# Side-chain replacements in a minibinder against a Cypionkella phosphatase

The surface covered by the binder combined an exposed strand edge with a neighbouring helix, whose hydrophobic face was bordered by acidic side chains. It belonged to a protein-tyrosine phosphatase family protein from Cypionkella sp., and the binder was an 89-residue miniprotein. All structures and effects were computed, with each variant judged by its predicted interface and nothing measured in a laboratory.

Target sequence: MRLTIAELSVGQGVLGISPCPGRAGFYEADLIAVRHWQPSLVVTFITYEELERVGPTLGFDLEGADIAWAHLPTADYDTPGEGWDYISIVVHSELEDGHKVLLHCMGGCGRSGTAALRLMIEAGEGPEAALNRLRKVRPCAVETPEQFLWASQASNQPSP

Starting binder: MKKIRQFSYDDLSDEDKEELNELVQKLMNGEPLSDEELAEFFNKMLERAKKKGRPPRNAIVIYAPLRKINRKLKKGNFRGFRFFFRRRR

A model of the two together, with the target as the first chain:
Amino acid sequence: MRLTIAELSVGQGVLGISPCPGRAGFYEADLIAVRHWQPSLVVTFITYEELERVGPTLGFDLEGADIAWAHLPTADYDTPGEGWDYISIVVHSELEDGHKVLLHCMGGCGRSGTAALRLMIEAGEGPEAALNRLRKVRPCAVETPEQFLWASQASNQPSP
Amino acid sequence: MKKIRQFSYDDLSDEDKEELNELVQKLMNGEPLSDEELAEFFNKMLERAKKKGRPPRNAIVIYAPLRKINRKLKKGNFRGFRFFFRRRR
């Protein structure tokens, strides 16, 4: 098994964070790892160009495994953009049902880590506590100050 | 036949994005949608896809989660929205 999924309890469900299936050249093994983890939803934050390079059939293969797939293309080192509010309410709905949601980008650090952080804060966790908890399971999560600031906008407690 | 379960946000037209975001803002504010509002949005997406020669995939994929979330709001079963309602981007 090549793909490692970092896990965080959020509300009644579980967020997972991983690299892109196939990034290391073993797409089928990575897809098996995802299926074994049994997410109800996979959210992909890599660009369309990145997806074509490493896993162009990802959405199709997930659908074939009865796993929903949502794609919000996000430039590397950037934050999720327009469309986040829809993705967020869908993810929170799955978490409220007690389901697992996998978030990934290419490396499983910046873009997907930022999304995970924002979802944790949206669920009520303070920004610093959430980042500390996130980095215990995924040390590389959240690569830029701008990513932290964007995620922290979901808080009623501003960053110290 | 397998259910259609794939969604890419960039595949939406600008009109579909605008209308989706309006409905999402209502849901985030704790305002449930009427069945008519939801059906009208779905039908508009279908018509736009048809006119542009696109498959109806996005309309189908987006409709079911919105309906599920709307049902949860009507029953008071969606707690995540409390933080959205206090904090807007």
């Amino acid at each position: 098994m090549r793909l490692t999924i970092a896990e965080l309890s959020v509300g009644q469900g579980v967020l997972g964070i991983s690299p892109c299936p196939g990034r290391a050249g073993f797409y089928e093994a990575d897809l098996i790892a995802v299926r074994h983890w049994q997410p109800s939803l996979v959210v992909t934050f890599i660009t369309y160009e990145e997806l074509e390079r490493v896993g162009p059939t990802l959405g199709f293969d997930l659908e074939g495994a009865d796993i929903a797939w949502a794609h919000l293309p996000t430039a590397d080192y950037d934050t999720p953009g327009e469309g986040w509010d829809y993705i967020s309410i869908v993810v929170h709905s799955e978490l409220e049902d007690g389901h697992k949601v996998l978030l990934h980008c290419m490396g499983g650090c910046g873009r997907s880590g930022t999304a995970a952080l924002r979802l944790m804060i949206e669920a009520g966790e303070g920004p610093e506590a959430a980042l500390n908890r996130l980095r215990k399971v995924r040390p590389c999560a959240v690569e830029t100050p701008e990513q932290f600031l964007w995620a922290s906008q979901a808080s009623n407690q501003p960053s110290p | 036949m397998k259910k259609i379960r794939q969604f890419s946000y960039d595949d939406l037209s600008d009109e579909d994005k605008e209308e989706l975001n309006e409905l999402v803002q209502k849901l985030m504010n704790g305002e449930p949608l009427s069945d008519e509002e939801l059906a009208e949005f779905f039908n508009k997406m279908l018509e736009r896809a048809k006119k542009k020669g696109r498959p109806p995939r996005n309309a189908i994929v987006i409709y079911a989660p919105l309906r599920k979330i709307n049902r949860k709001l009507k029953k008071g079963n969606f707690r995540g929205f409390r933080f959205f309602f206090r904090r807007r981007r």

In the starting model, a short binder strand paired with the target's strand at His71. The binder's first and third helices lay against the target helix running from Asp85 to Asp97, and its C-terminal loop reached Glu122. Each variant was made from the best design so far, the incumbent, and replacements were carried forward only if the variant outranked it. All replacements were in the binder.

## p.Arg79Lys

The variant p.Arg79Lys ranked about the same as the incumbent. Arg79, in the C-terminal loop, had hydrogen-bonded through its backbone to the target's Glu96, which lysine only grazed. Binder Lys72 gained a salt bridge to that glutamate, perhaps compensating.

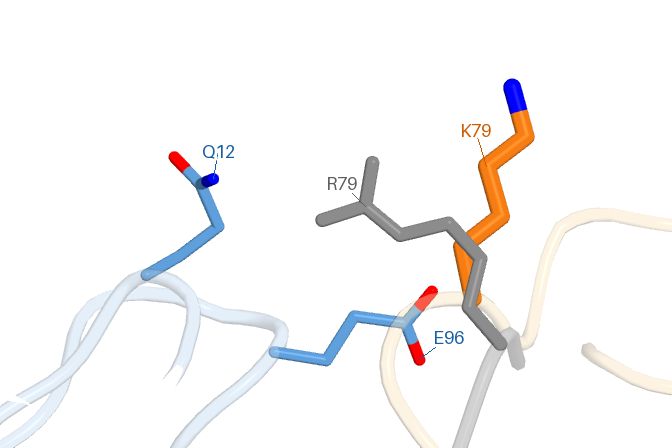
The p.Arg79Lys replacement near target Gln12 and Glu96, with the old side chain gray, the new one orange and target residues blue. Only one of the repeated predictions is pictured each time, with dashes for its possible hydrogen bonds; the description keeps to bonds found in a majority of the models.

## p.Asn21Leu, p.Ile62Val and p.Arg89Glu

Together, p.Asn21Leu, p.Ile62Val and p.Arg89Glu were predicted to bind far worse, and no reliable complex emerged. Of the original residues, only Ile62 in the third helix had made steady contact, resting against the target's Tyr86. Valine, one carbon smaller, may have left a gap beside that ring, although the three effects could not be separated.

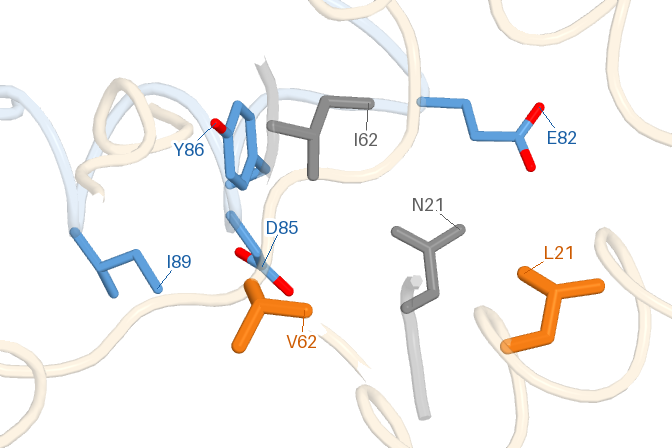
The p.Ile62Val and p.Asn21Leu replacements laid onto the earlier pose, with target Glu82, Asp85, Tyr86 and Ile89.

## p.Lys3Asn, p.Leu20His and p.Phe83Leu

Combining p.Lys3Asn, p.Leu20His and p.Phe83Leu ranked far worse. The binder shifted, and its Val24 and Ile62 lost contact with target Ile89 and Tyr86, respectively. Position 3 made no steady contact before or after, while Leu83 gave up the phenylalanine's packing against target Glu122 and Ala123. His20 in the first helix still met Tyr86, but its polar ring may have suited this hydrophobic cluster less well than leucine. No single cause was isolated.

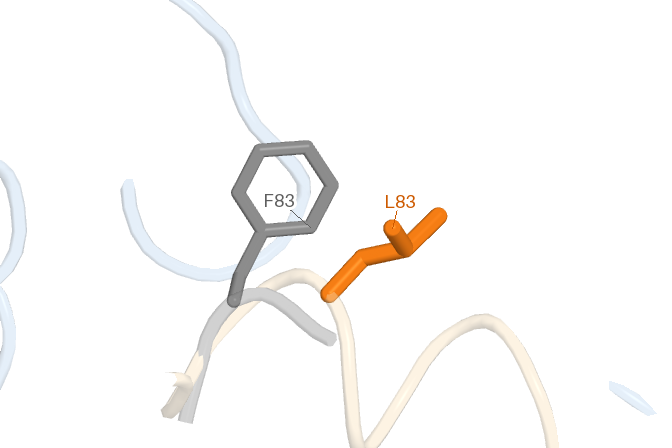
The p.Phe83Leu replacement, with the old binder laid onto the new pose and no target residue close enough to draw.

## p.Arg87Ile

Predicted binding was essentially unchanged by p.Arg87Ile. Arg87, near the binder's C terminus, had only brushed the target's Asn156, and isoleucine found no steady partner. The charge there apparently contributed little.

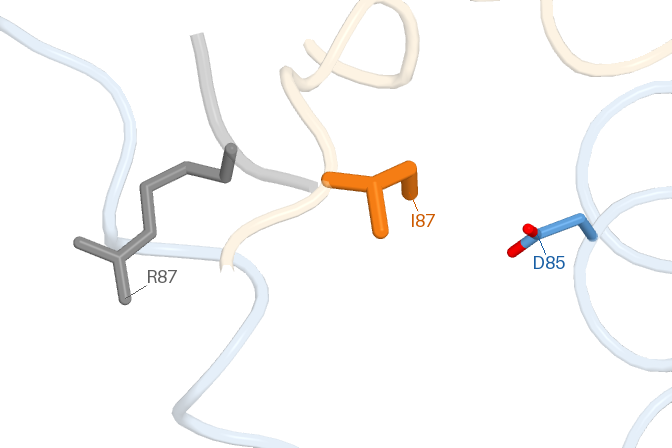
The p.Arg87Ile replacement, with the old binder laid onto the new pose and target Asp85 drawn.

## p.Val24Ile, p.Gln25Lys and p.Arg79Tyr

The variant carrying p.Val24Ile, p.Gln25Lys and p.Arg79Tyr was predicted to bind worse. Ile24 retained valine's contacts with target Asp85, Tyr86 and Ile89, and Tyr79 kept the backbone hydrogen bond to Glu96. However, Lys25 lost glutamine's hydrogen bond to Asp85 without forming a salt bridge, and binder Met28 no longer touched Ile89. These losses along the first helix offered a plausible explanation, though no one replacement could be blamed.

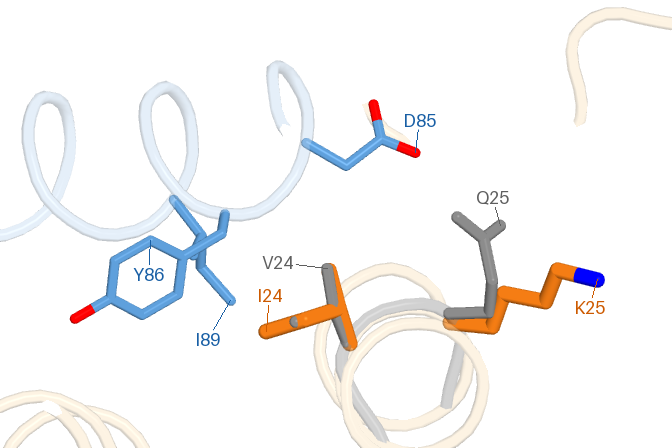
The p.Val24Ile and p.Gln25Lys replacements beside target Asp85, Tyr86 and Ile89.

## p.Lys72Ser

On its own, p.Lys72Ser was predicted to impair binding. From the third helix, Lys72 had hydrogen-bonded to the backbone and side chain of target Ser93 and formed a salt bridge with Asp97. Serine, short and uncharged, kept none of these interactions, and binder Ile69 also lost contact with target Val90. This acidic border seemed to need both reach and positive charge.

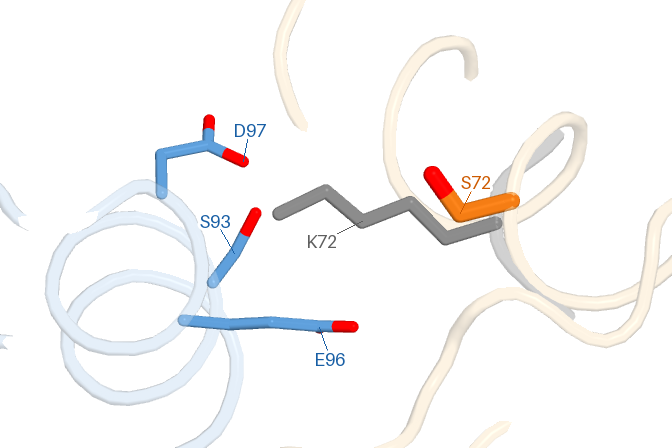
The p.Lys72Ser replacement opposite target Ser93, Glu96 and Asp97.

## p.Leu66Met

With p.Leu66Met, the design ranked far worse and could not be placed confidently on the target. Leu66 in the third helix had pressed against the target's Tyr86. Methionine is also hydrophobic, but it is unbranched and more flexible, so the result suggested that shape mattered here as well as hydrophobicity.

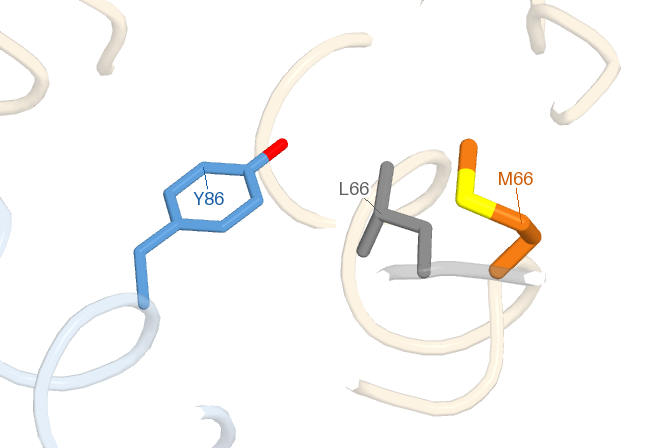
The p.Leu66Met replacement beside target Tyr86.

## p.Val24Tyr, p.Ile69Phe and p.Arg89His

Introducing p.Val24Tyr, p.Ile69Phe and p.Arg89His was predicted to impair binding severely, leaving no dependable pose. Val24 and Ile69 had both packed against the target helix, sharing Ile89 as a partner, whereas binder Arg89 had made no steady contact. Aromatic rings may have been too bulky for sites filled by compact aliphatic groups, but neither was tested alone.

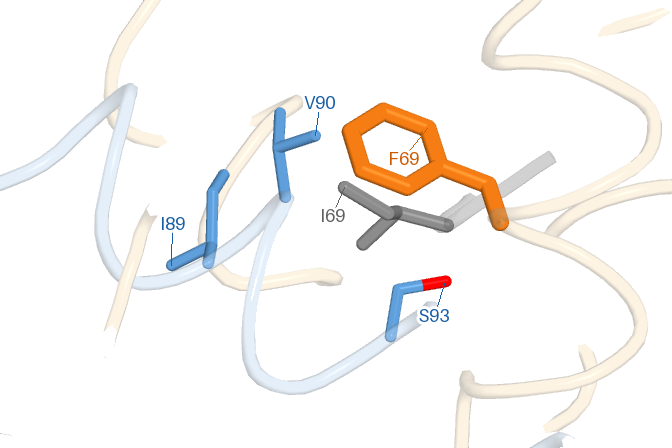
The p.Ile69Phe replacement laid onto the earlier pose, with target Ile89, Val90 and Ser93.

## p.Arg5Gln, p.Tyr9Leu and p.Lys17Pro

The combination of p.Arg5Gln, p.Tyr9Leu and p.Lys17Pro ranked far worse, with the binder's position left uncertain. Tyr9 had paired its backbone with target His71, packed against Leu72, Glu82 and Gly83, and hydrogen-bonded to Glu82. Arg5 and Lys17 had made only glancing contacts. Leucine lacks tyrosine's ring and hydroxyl, while proline could have distorted the first helix; either might have contributed.

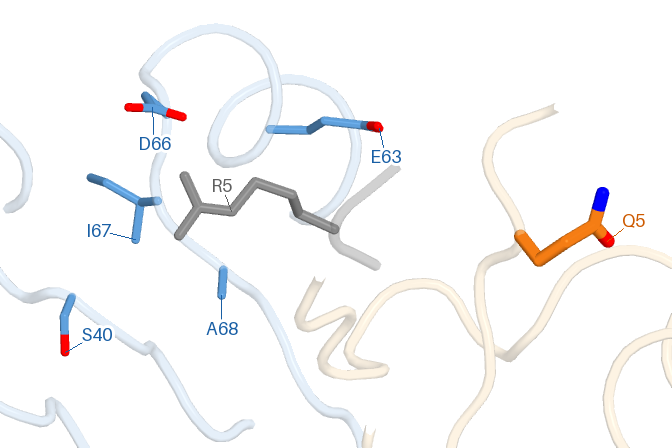
The p.Arg5Gln replacement laid onto the earlier pose, with target Ser40, Glu63, Asp66, Ile67 and Ala68.

## p.Phe83Arg

The replacement p.Phe83Arg left the ranking about level. The phenylalanine's packing against target Glu122 and Ala123 gave way to a faint contact with Gly124. This loop contact therefore appeared dispensable, making its loss an unlikely explanation for the earlier variant containing p.Phe83Leu.

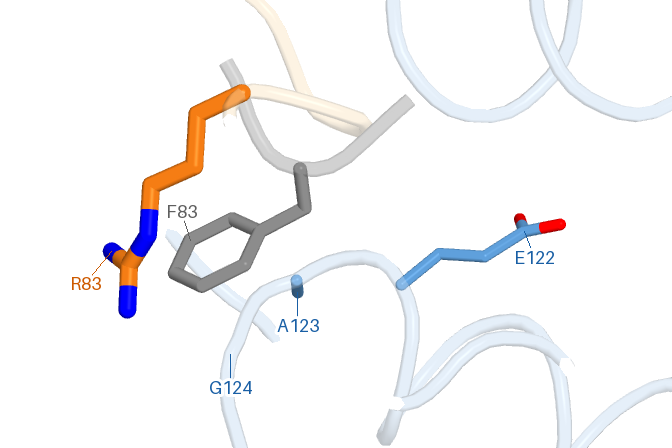
The p.Phe83Arg replacement near target Glu122, Ala123 and Gly124.

## p.Lys17Asp

The variant p.Lys17Asp was predicted to bind far worse and yielded no credible complex. Lys17 in the first helix had scarcely touched target Glu82, so direct contacts did not explain the size of the effect. Aspartate may have been repelled by that glutamate or have weakened the helix. The earlier proline had likewise removed a positive charge and a good helix former.

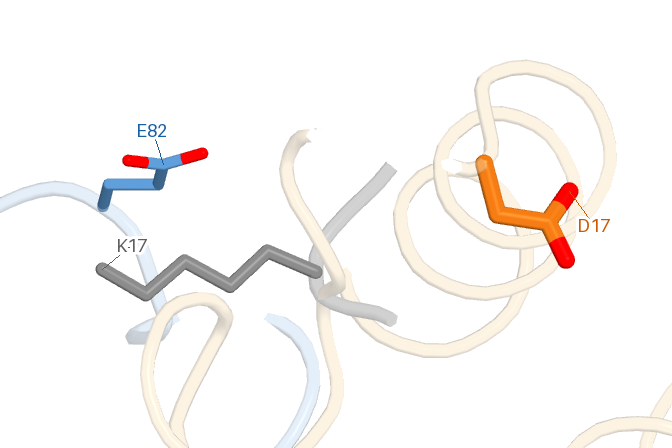
The p.Lys17Asp replacement laid onto the earlier pose, near target Glu82.

## p.Arg86Ser

Making p.Arg86Ser had no appreciable effect on predicted binding. Both side chains merely skimmed the target's Asn156, consistent with a peripheral role for this part of the binder's tail. The starting design remained the incumbent.

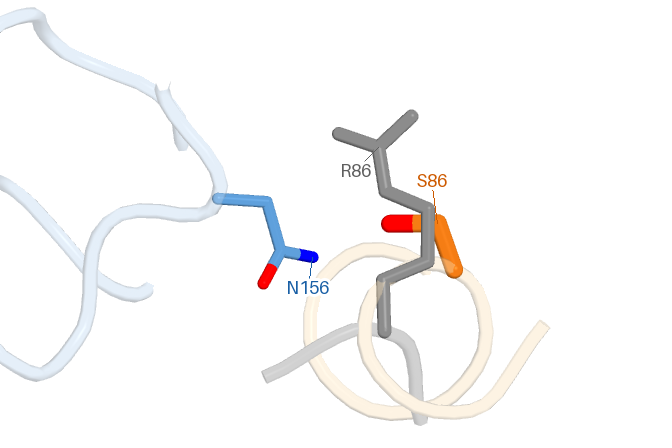
The p.Arg86Ser replacement near target Asn156.

## p.Pro65Gln

The single replacement p.Pro65Gln was predicted to bind far better, and the variant became the incumbent. Pro65 in the third helix had made only marginal contact with target Tyr86 and Val90, whereas glutamine packed against Val90. Glutamine also restored the backbone amide hydrogen that proline lacks. It may thus have both filled space at the interface and steadied the helix carrying Leu66, Ile69 and Lys72.

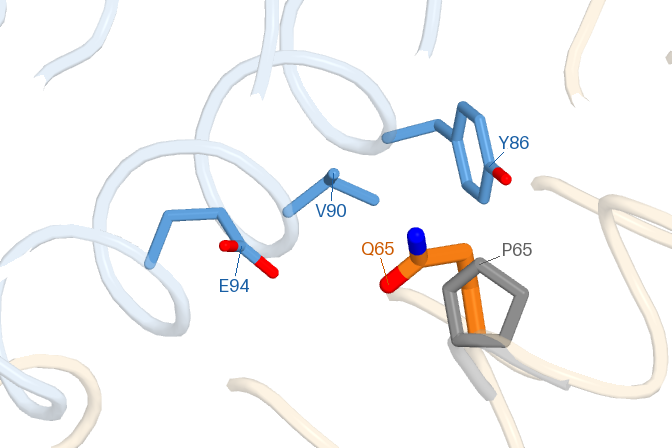
The p.Pro65Gln replacement beside target Tyr86, Val90 and Glu94.

## p.Arg5Leu, p.Ser8His and p.Asn21Gln

Added to the Gln65 design, p.Arg5Leu, p.Ser8His and p.Asn21Gln ranked better, and all three were carried forward. In that incumbent, Arg5 had formed backbone hydrogen bonds with target Glu63 and Trp69 and packed against Asp66 and Ala68. Leucine preserved these contacts but lost a salt bridge to Asp66. In the binder's strand, His8 exchanged serine's hydrogen bonds to target Tyr48 and His71 for packing against Trp69.

Gln21, one methylene longer than asparagine, reached from the first helix to pack against and hydrogen-bond with target Asp85. The new contacts presumably outweighed the losses, which included binder Arg57's salt bridge to Glu63, but credit could not be assigned to one replacement.

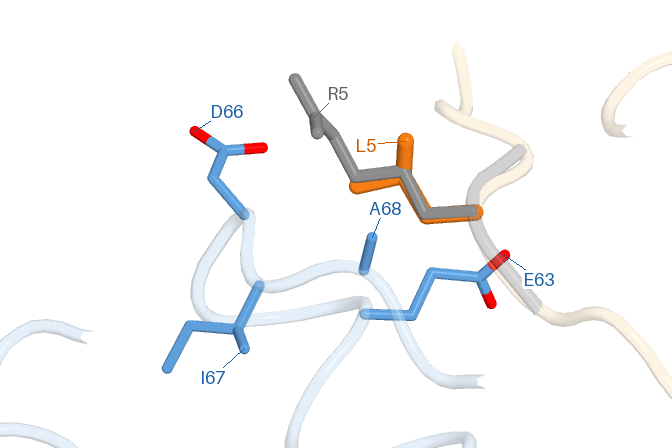
The p.Arg5Leu replacement near target Glu63, Asp66, Ile67 and Ala68.

## p.Pro32Thr

The variant p.Pro32Thr ranked on a par with the incumbent and was not retained. Neither residue at this loop position made steady contact with the target. Unlike Pro65, this proline lay outside both the helices and the interface, which probably explained the indifference.

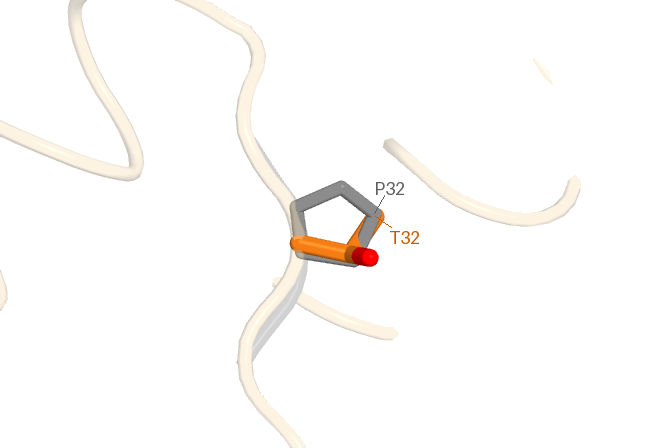
The p.Pro32Thr replacement, with no target residue close enough to draw.

## The resulting design

The best design carried p.Arg5Leu, p.Ser8His, p.Asn21Gln and p.Pro65Gln. It ranked far better than the start, and its interface was predicted with confidence.

Final binder: MKKILQFHYDDLSDEDKEELQELVQKLMNGEPLSDEELAEFFNKMLERAKKKGRPPRNAIVIYAQLRKINRKLKKGNFRGFRFFFRRRR

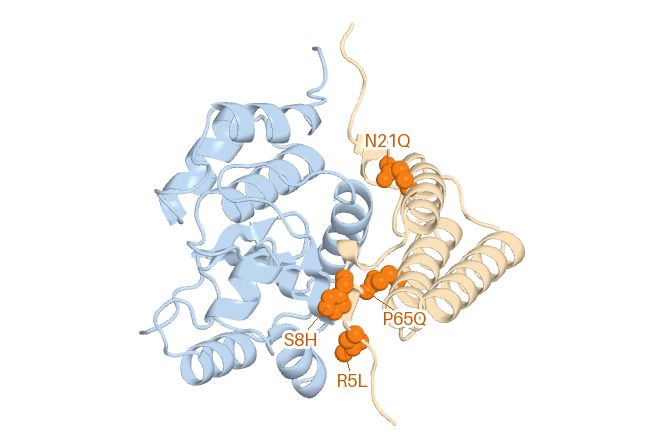
The whole final complex, with the target pale blue, the binder pale orange and side chains differing from the start shown as orange spheres.

## What the predictions favored

The predictions favored close hydrophobic packing on the target's Tyr86, Ile89 and Val90, supplied by binder Leu20, Val24, Met28, Ile62, Leu66 and Ile69. Leucine was strongly preferred to methionine at position 66, and glutamine to proline at position 65. Alongside this cluster, binder residues 5 to 9 paired with the target strand at Trp69 and His71, with Phe7 and Tyr9 adding aromatic packing.

At the acidic borders, the favored design used long polar or basic side chains: Gln21 and Gln25 for target Asp85, Lys68 for Glu94 and Asp97, and Lys72 for Ser93 and Asp97. Binder positions 32, 79, 83, 86 and 87 each tolerated a replacement without benefit.

The clearest features to avoid were aspartate at position 17, proline at 65, methionine at 66 and a short, neutral residue at 72. Variants that shrank, enlarged or added polarity to the hydrophobic cluster also ranked worse, although that evidence came from combined replacements.